User: Which surface of the outer membrane protein assembly factor BamE, from Candidatus Pelagibacteraceae, does this antibody Fv cover?

Target: MNIFKKLTILMLIFFTTQCAYVDKEISKSQEKEKSILEQYLGKKSSSLKDRLGEPTNIIFNSPYKIYVYKKSQLIITCERRFYINPKKDIVEKFDSQNCINK

Starting design: VH: EVQLVESGGGLVQPGGSLRLSCAASGFTSSNNISHWVRQAPGKGLEWVGALYSSGKTVYNSNLKSRFTISRDTSKNTVYLQMNSLRAEDTAVYYCARDDYEYDEFLTEYWGQGTLVTVSS VL: DIQMTQSPSSLSASVGDRVTITCRASESVLRFLSWYQQKPGKAPKLLIYNAKFLKSGVPSRFSGSGSGTDFTLTISSLQPEDFATYYCKQYYGDHSTFGQGTKVEIK

Predicted complex (target, then binder):
Amino acid sequence: MNIFKKLTILMLIFFTTQCAYVDKEISKSQEKEKSILEQYLGKKSSSLKDRLGEPTNIIFNSPYKIYVYKKSQLIITCERRFYINPKKDIVEKFDSQNCINK
Amino acid sequence: EVQLVESGGGLVQPGGSLRLSCAASGFTSSNNISHWVRQAPGKGLEWVGALYSSGKTVYNSNLKSRFTISRDTSKNTVYLQMNSLRAEDTAVYYCARDDYEYDEFLTEYWGQGTLVTVSS
Amino acid sequence: DIQMTQSPSSLSASVGDRVTITCRASESVLRFLSWYQQKPGKAPKLLIYNAKFLKSGVPSRFSGSGSGTDFTLTISSLQPEDFATYYCKQYYGDHSTFGQGTKVEIK
């Protein structure tokens, strides 16, 4: 096996180990994110405004009123959505995309 | 660097009033919750109340009628107004802040405290 | 307000011991409980939030567990710098409550 083939194999090994490390760190951050956002489940929509301020956007998509919170981080946008039962005025679910917690 | 500095403590007679200040610096977000916590000499921590970023105030139910939390956003300062003071209000008063930050969510910061002594 | 009861009120331990402190809420606070360490003459220091997450810079010998009404702080191997008073705090809803504290003393 020549030196070029050895270097290519070593680069592939580095790449795969870095991908696994990044995936693990993303999973840890998502677990923290979920744990933090769970505090709002079953709460009135005012609890979101008390802690997080005014939403970036409000979307009305039956059966929910959706508060959207966006935060720019370098080249990605962290987006958090809270799904509010408009009759009860309570947060029933949430999701987040591209949000990193250390 | 985040800093909280309490001031305004001192000796006051029973029935008197005192206003404590908590000056903040180094915070990168305006979306914080400010707390007042007190500790009587040799005793545990007692939550006094909080001021939300929305301006909503909430209080320990036992202190609600005598204590008021307010802020001056232009000075980044939170106040605790204490009225009808009693000997049992003698304590070190701490201010604390939660700061919503991307990588420091739910982080709490504390000042060093200011002593209030209520005595004849 | 939600009542928080810590147990024990004090304990004596040696360096290297495993220390366990419990906190019980009068009603469910879900996972919205934090643990603080306080040394004499100092402000409290946050150790653990949301029952189990270590604040950045806190040694891994500290751990937290529980949900609902029953919570535990564990120090796996007590160090000299860990002799302090420990407090739980609930923050379910818009009010907070501290436990009465647990003093950890050198045996």

Model: It covers a helical stretch from E31 to Q39, another around D50 and R51, and nearby strand and loop residues including K43, K71 and K102. Numbering is sequential along each chain. Binder residues are marked heavy or light, and the rest are the target's. Every structure and effect on binding here is computed, a presumably reasonable guess rather than a measurement.

User: The first round is light L30R/R31K, in CDR-L1. Light L30 has no steady contact, and light R31 forms a salt bridge with E38. What happens?

Model: The predicted effect is positive, so this becomes the working design. Light K31 keeps the salt bridge and also rests against S35, while light R30 grazes E38 and L41. Extra positive charge near E38 may help, but neither change can be credited alone.

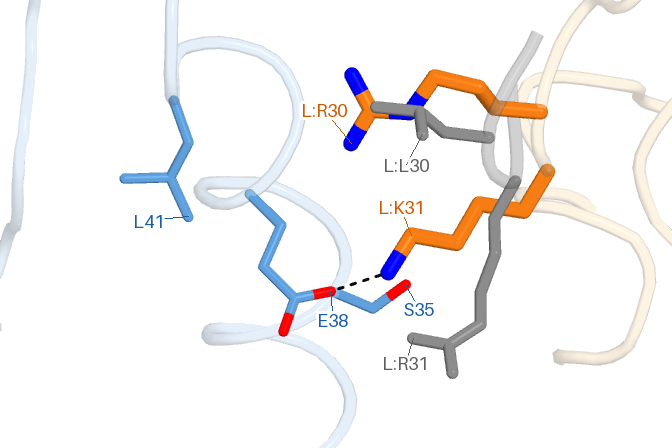
Light L30R/R31K beside S35, E38 and L41, with old side chains gray, new ones orange and target residues blue. Only one of the repeated predictions is pictured each time, with dashes for its possible hydrogen bonds; the discussion ignores those that don't recur across predictions.

User: Next is heavy S53L, in CDR-H2. The serine has a backbone-to-backbone hydrogen bond with D50 and also bonds to the R51 backbone.

Model: It ranks higher and is carried forward. Leucine keeps the D50 bond and lies against R51, L52 and G53. Covering that patch with a nonpolar side chain probably outweighs the hydrogen bonds lost, which include backbone bonds involving heavy N31 and heavy S54.

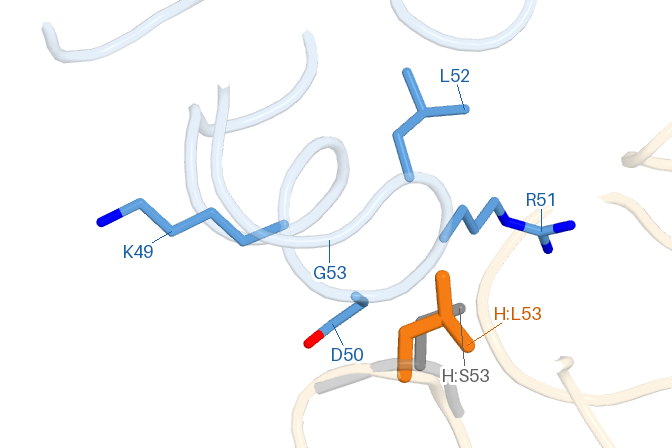
Heavy S53L with target residues K49 to G53.

User: What about heavy F105L, in CDR-H3, where the ring sits against I36 and Y40?

Model: The predicted effect is neutral, and the working design stays as it is. Leucine still reaches I36, though not Y40, which suggests that a smaller hydrophobic group is enough here.

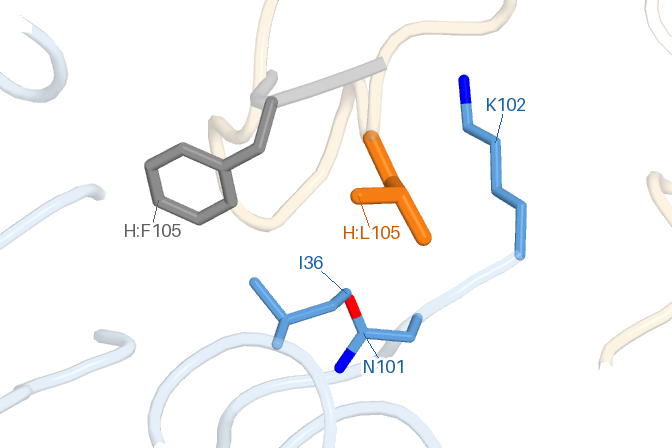
Heavy F105L near I36, N101 and K102, with the old binder laid onto the new pose.

User: Light F53, in CDR-L2, lies across E31, K32 and S35. How does light F53V fare?

Model: It ranks far lower and is dropped. Valine only brushes K32 and S35, and the neighboring light K52 loses its salt bridge with E31. A short, branched side chain seems unable to span the helix surface as the ring does.

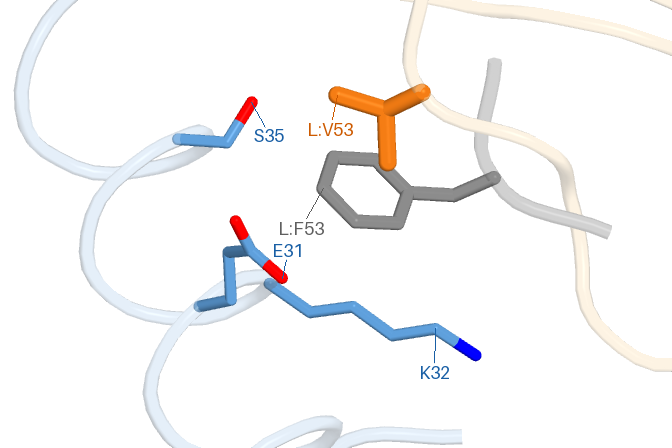
Light F53V facing E31, K32 and S35.

User: Then comes heavy E101Y, in CDR-H3. The glutamate's backbone hydrogen-bonds to K71 and Q73.

Model: The ranking is about level, so the glutamate stays. Tyrosine keeps the backbone bond to K71 and leans on Q73. A bond made through the main chain may explain why such different side chains serve equally well.

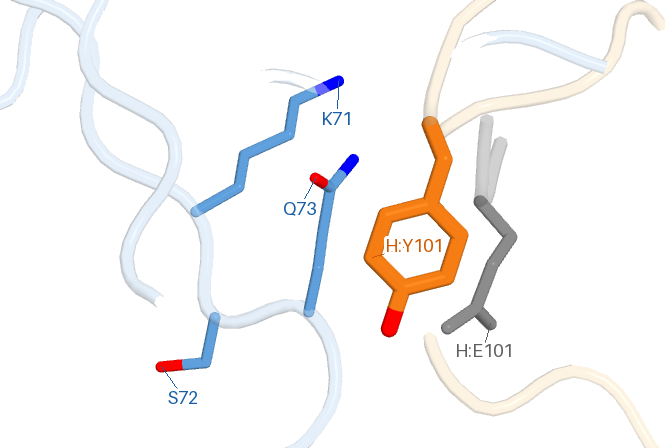
Heavy E101Y beside K71, S72 and Q73.

User: And light F53I/G93K? Light F53 covers E31, K32 and S35, while the backbone of light G93, in CDR-L3, bonds to R51.

Model: The pair is predicted to diminish binding and is not kept. Isoleucine contacts only K32, the salt bridge from light K52 to E31 disappears, and light K93 just skims R51 without the backbone bond. Losing the ring fits the valine result, but the lysine could share the blame.

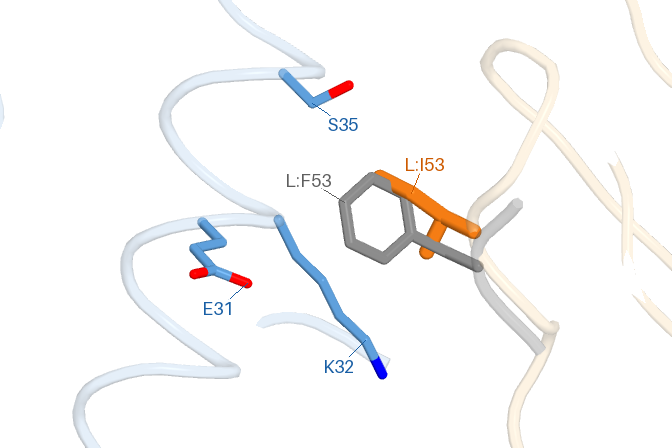
Light F53I with E31, K32 and S35.

User: This round is heavy Y52R/Y102K. Heavy Y52, in CDR-H2, rests on D50 and R51, and heavy Y102, in CDR-H3, on I100 and K102.

Model: The predicted effect is negative, so both tyrosines remain. Heavy R52 keeps the same neighbors but puts a positive charge close to R51. Heavy K102 gives up the tyrosine's contacts and makes a backbone bond to K71. Repulsion from these basic patches is plausible, though the two changes cannot be separated.

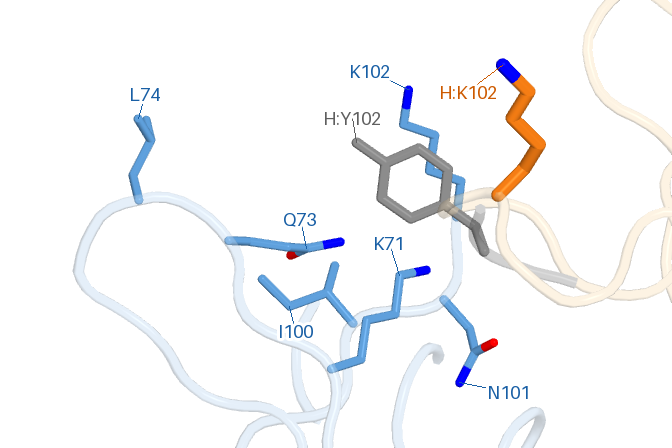
Heavy Y102K among K71, Q73, L74, I100, N101 and K102.

User: What does heavy L53E do? The leucine bonds to D50 backbone to backbone and covers R51, L52 and G53.

Model: It ranks lower, and leucine is retained. Glutamate preserves the backbone bond but loses the packing, and a new hydrogen bond from heavy Y100 to R51 does not compensate. With both serine and glutamate behind leucine, nonpolar coverage looks like the useful feature.

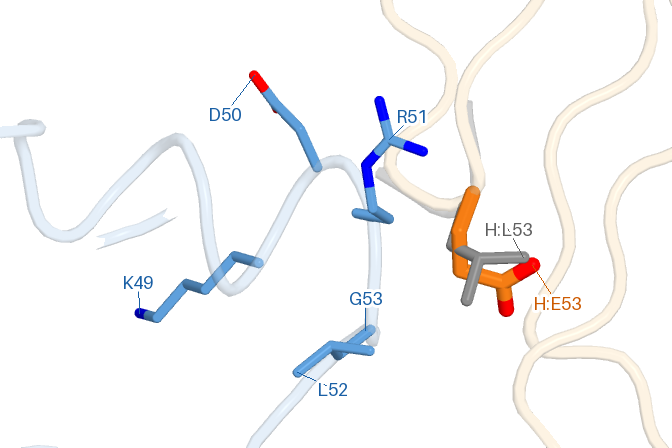
Heavy L53E alongside target residues K49 to G53.

User: Heavy Y100, in CDR-H3, makes only glancing contact with K71. What comes of heavy Y100H?

Model: Predicted binding is essentially unchanged, and the change is set aside. Histidine is just as marginal against K71, so this position probably contributes little directly.

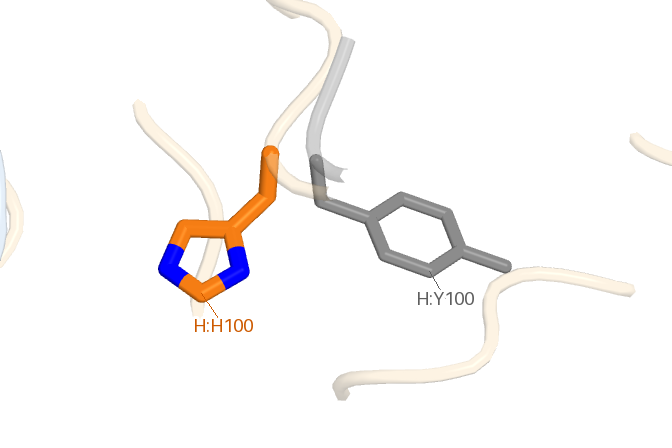
Heavy Y100H, with no target residue close enough to be drawn.

User: Now light Y91M, in CDR-L3, where the tyrosine hardly reaches R51.

Model: This is predicted to boost binding, and it joins the working design. The backbone of light M91 hydrogen-bonds to R51, and light F32 gains contact with E38. Since the new bond comes from the main chain, the flexible methionine may act indirectly by letting the loops settle against the target.

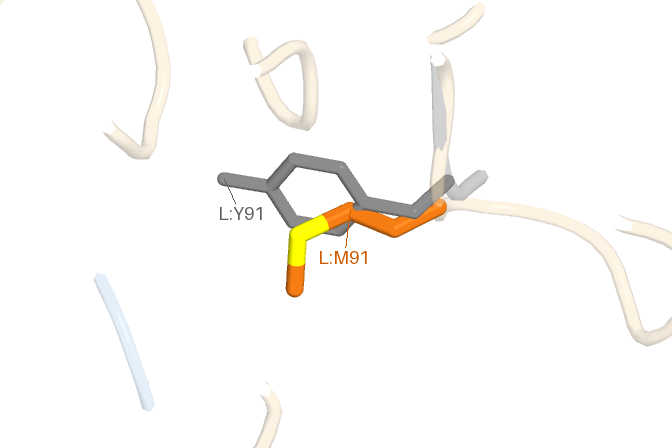
Light Y91M, with no target residue near enough to show.

User: How about heavy S54H, in CDR-H2? The serine sits against D50 and hydrogen-bonds to it.

Model: The design ranks lower, so serine stays. Histidine bonds to the backbones of K49 and E54 and touches those residues and G53, but the D50 contacts vanish, as does the bond from light M91 to R51. A small hydroxyl suited to D50 seems worth more than a wider spread of contacts.

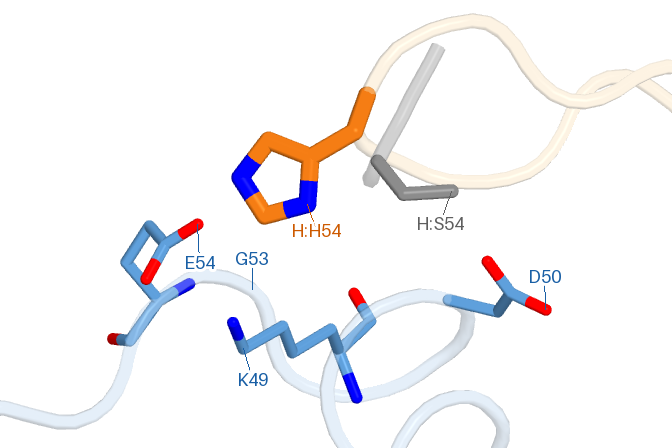
Heavy S54H with K49, D50, G53 and E54.

User: Next is heavy Y102W. At this point the tyrosine lies against K102.

Model: It ranks about the same and is not adopted. Tryptophan instead meets K71, Q73 and C78, with a hydrogen bond to Q73. It appears to trade one patch for another without net gain.

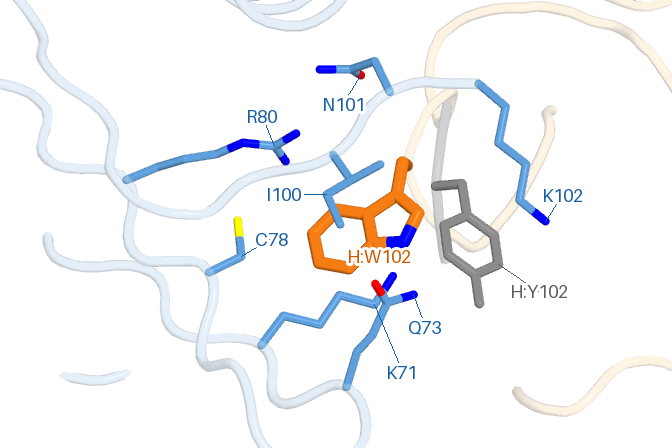
Heavy Y102W among K71, Q73, C78, R80, I100, N101 and K102.

User: What about light F53R, replacing the ring that spans E31, K32 and S35?

Model: The predicted effect is negative, and the change is discarded. Arginine contacts only K32. Light Y49 gains a hydrogen bond to K32, but light N50 loses its bond to the S35 backbone and light K52 its salt bridge with E31. Length and charge apparently do not substitute for a flat ring.

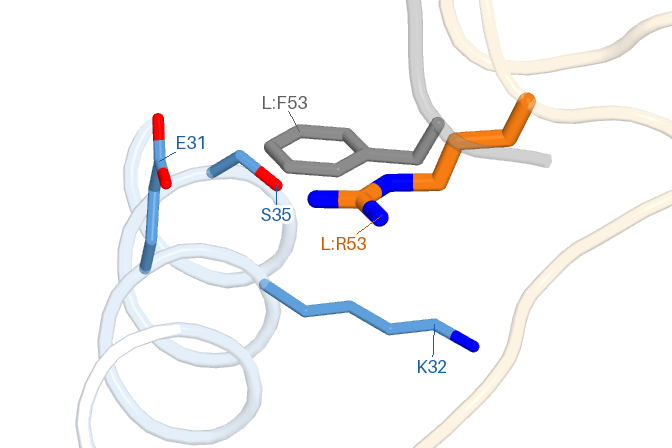
Light F53R opposite E31, K32 and S35.

User: Heavy F105L comes up again, now with light M91 in place. Here the phenylalanine touches I36 and L52.

Model: Once more the predicted effect is neutral, so phenylalanine stays. Leucine holds on to I36 and adds a backbone bond to N101, while heavy Y100 picks up contact with L52. Hydrophobic contact with I36, common to both residues, may be what counts.

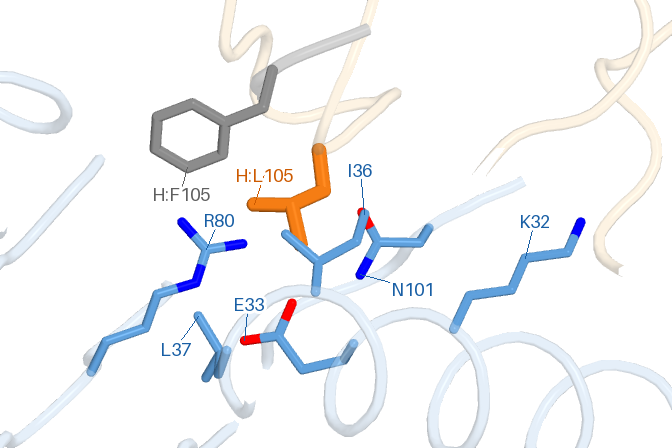
Heavy F105L near K32, E33, I36, L37, R80 and N101, with the old binder overlaid on the new pose.

User: Light F32, in CDR-L1, rests against E38 and Q39. How does light F32L do?

Model: It ranks higher and becomes the working design. Leucine keeps only the Q39 contact, light R30 loses a bond to the E38 backbone, and heavy S54 gains contact with K49. The smaller side chain might allow a better overall fit, but the contacts do not clearly explain the gain.

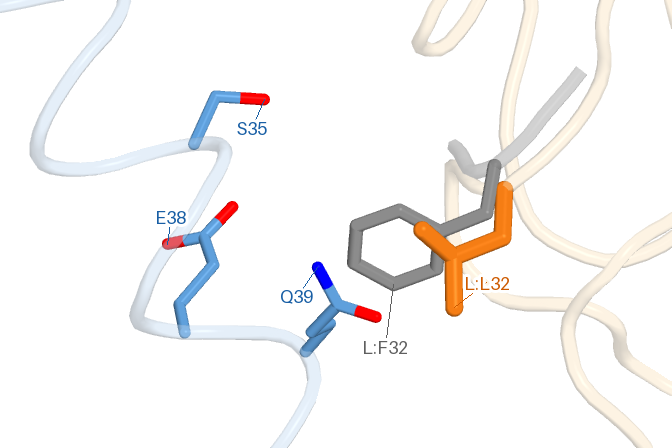
Light F32L beside S35, E38 and Q39.

User: And light F53R on this working design, where the ring still covers E31, K32 and S35?

Model: It is again predicted to diminish binding and is left out. Arginine touches K32 and hydrogen-bonds to S35, but light N50 loses its own bond to S35, and heavy E101 its backbone bond to K71. As with every replacement tried here, contact with E31 is gone, suggesting that the ring's breadth matters.

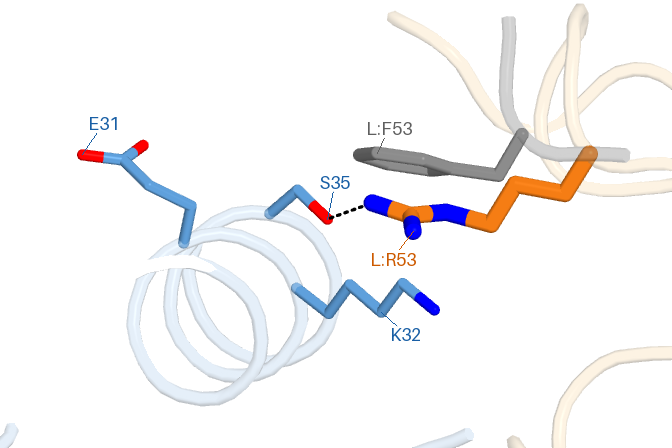
Light F53R next to E31, K32 and S35.

User: Which design comes out best overall?

Model: The one carrying heavy S53L and light L30R/R31K/F32L/Y91M. It ranks far higher than the start, and its interface is predicted with confidence.

Final design: VH: EVQLVESGGGLVQPGGSLRLSCAASGFTSSNNISHWVRQAPGKGLEWVGALYLSGKTVYNSNLKSRFTISRDTSKNTVYLQMNSLRAEDTAVYYCARDDYEYDEFLTEYWGQGTLVTVSS VL: DIQMTQSPSSLSASVGDRVTITCRASESVRKLLSWYQQKPGKAPKLLIYNAKFLKSGVPSRFSGSGSGTDFTLTISSLQPEDFATYYCKQMYGDHSTFGQGTKVEIK

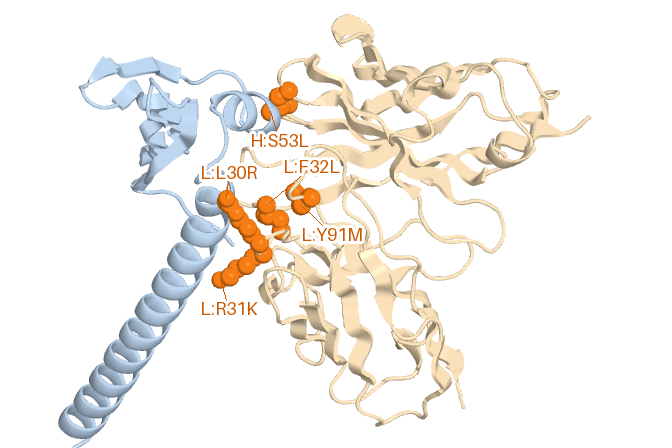
The whole final complex, with the target pale blue, the binder pale orange and side chains that differ from the start as orange spheres.

User: So what does this target want from a binder?

Model: Along the E31 to Q39 helix, the predictions favor phenylalanine at light 53, with light N50 bonding to S35 and light K52 pairing with E31. They prefer leucine to phenylalanine at light 32, against Q39, and favor light R30 and light K31 as a pair. Either phenylalanine or leucine at heavy 105 can cover I36.

Around D50 and R51, they favor nonpolar leucine at heavy 53, a small hydroxyl at heavy 54 and methionine at light 91. Heavy Y52, the heavy K56 salt bridge to D50 and backbone bonds from light 91 to 93 complete that modelled patch. Farther off, heavy D103 pairs with K102, while heavy 100, 101 and 102 each tolerate an aromatic replacement without predicted gain.

The predictions argue against giving up the ring at light 53, placing glutamate at heavy 53 or enlarging heavy 54 to histidine. Adding positive charge beside R51 or K102 also looks unfavorable, though that evidence comes only from paired changes.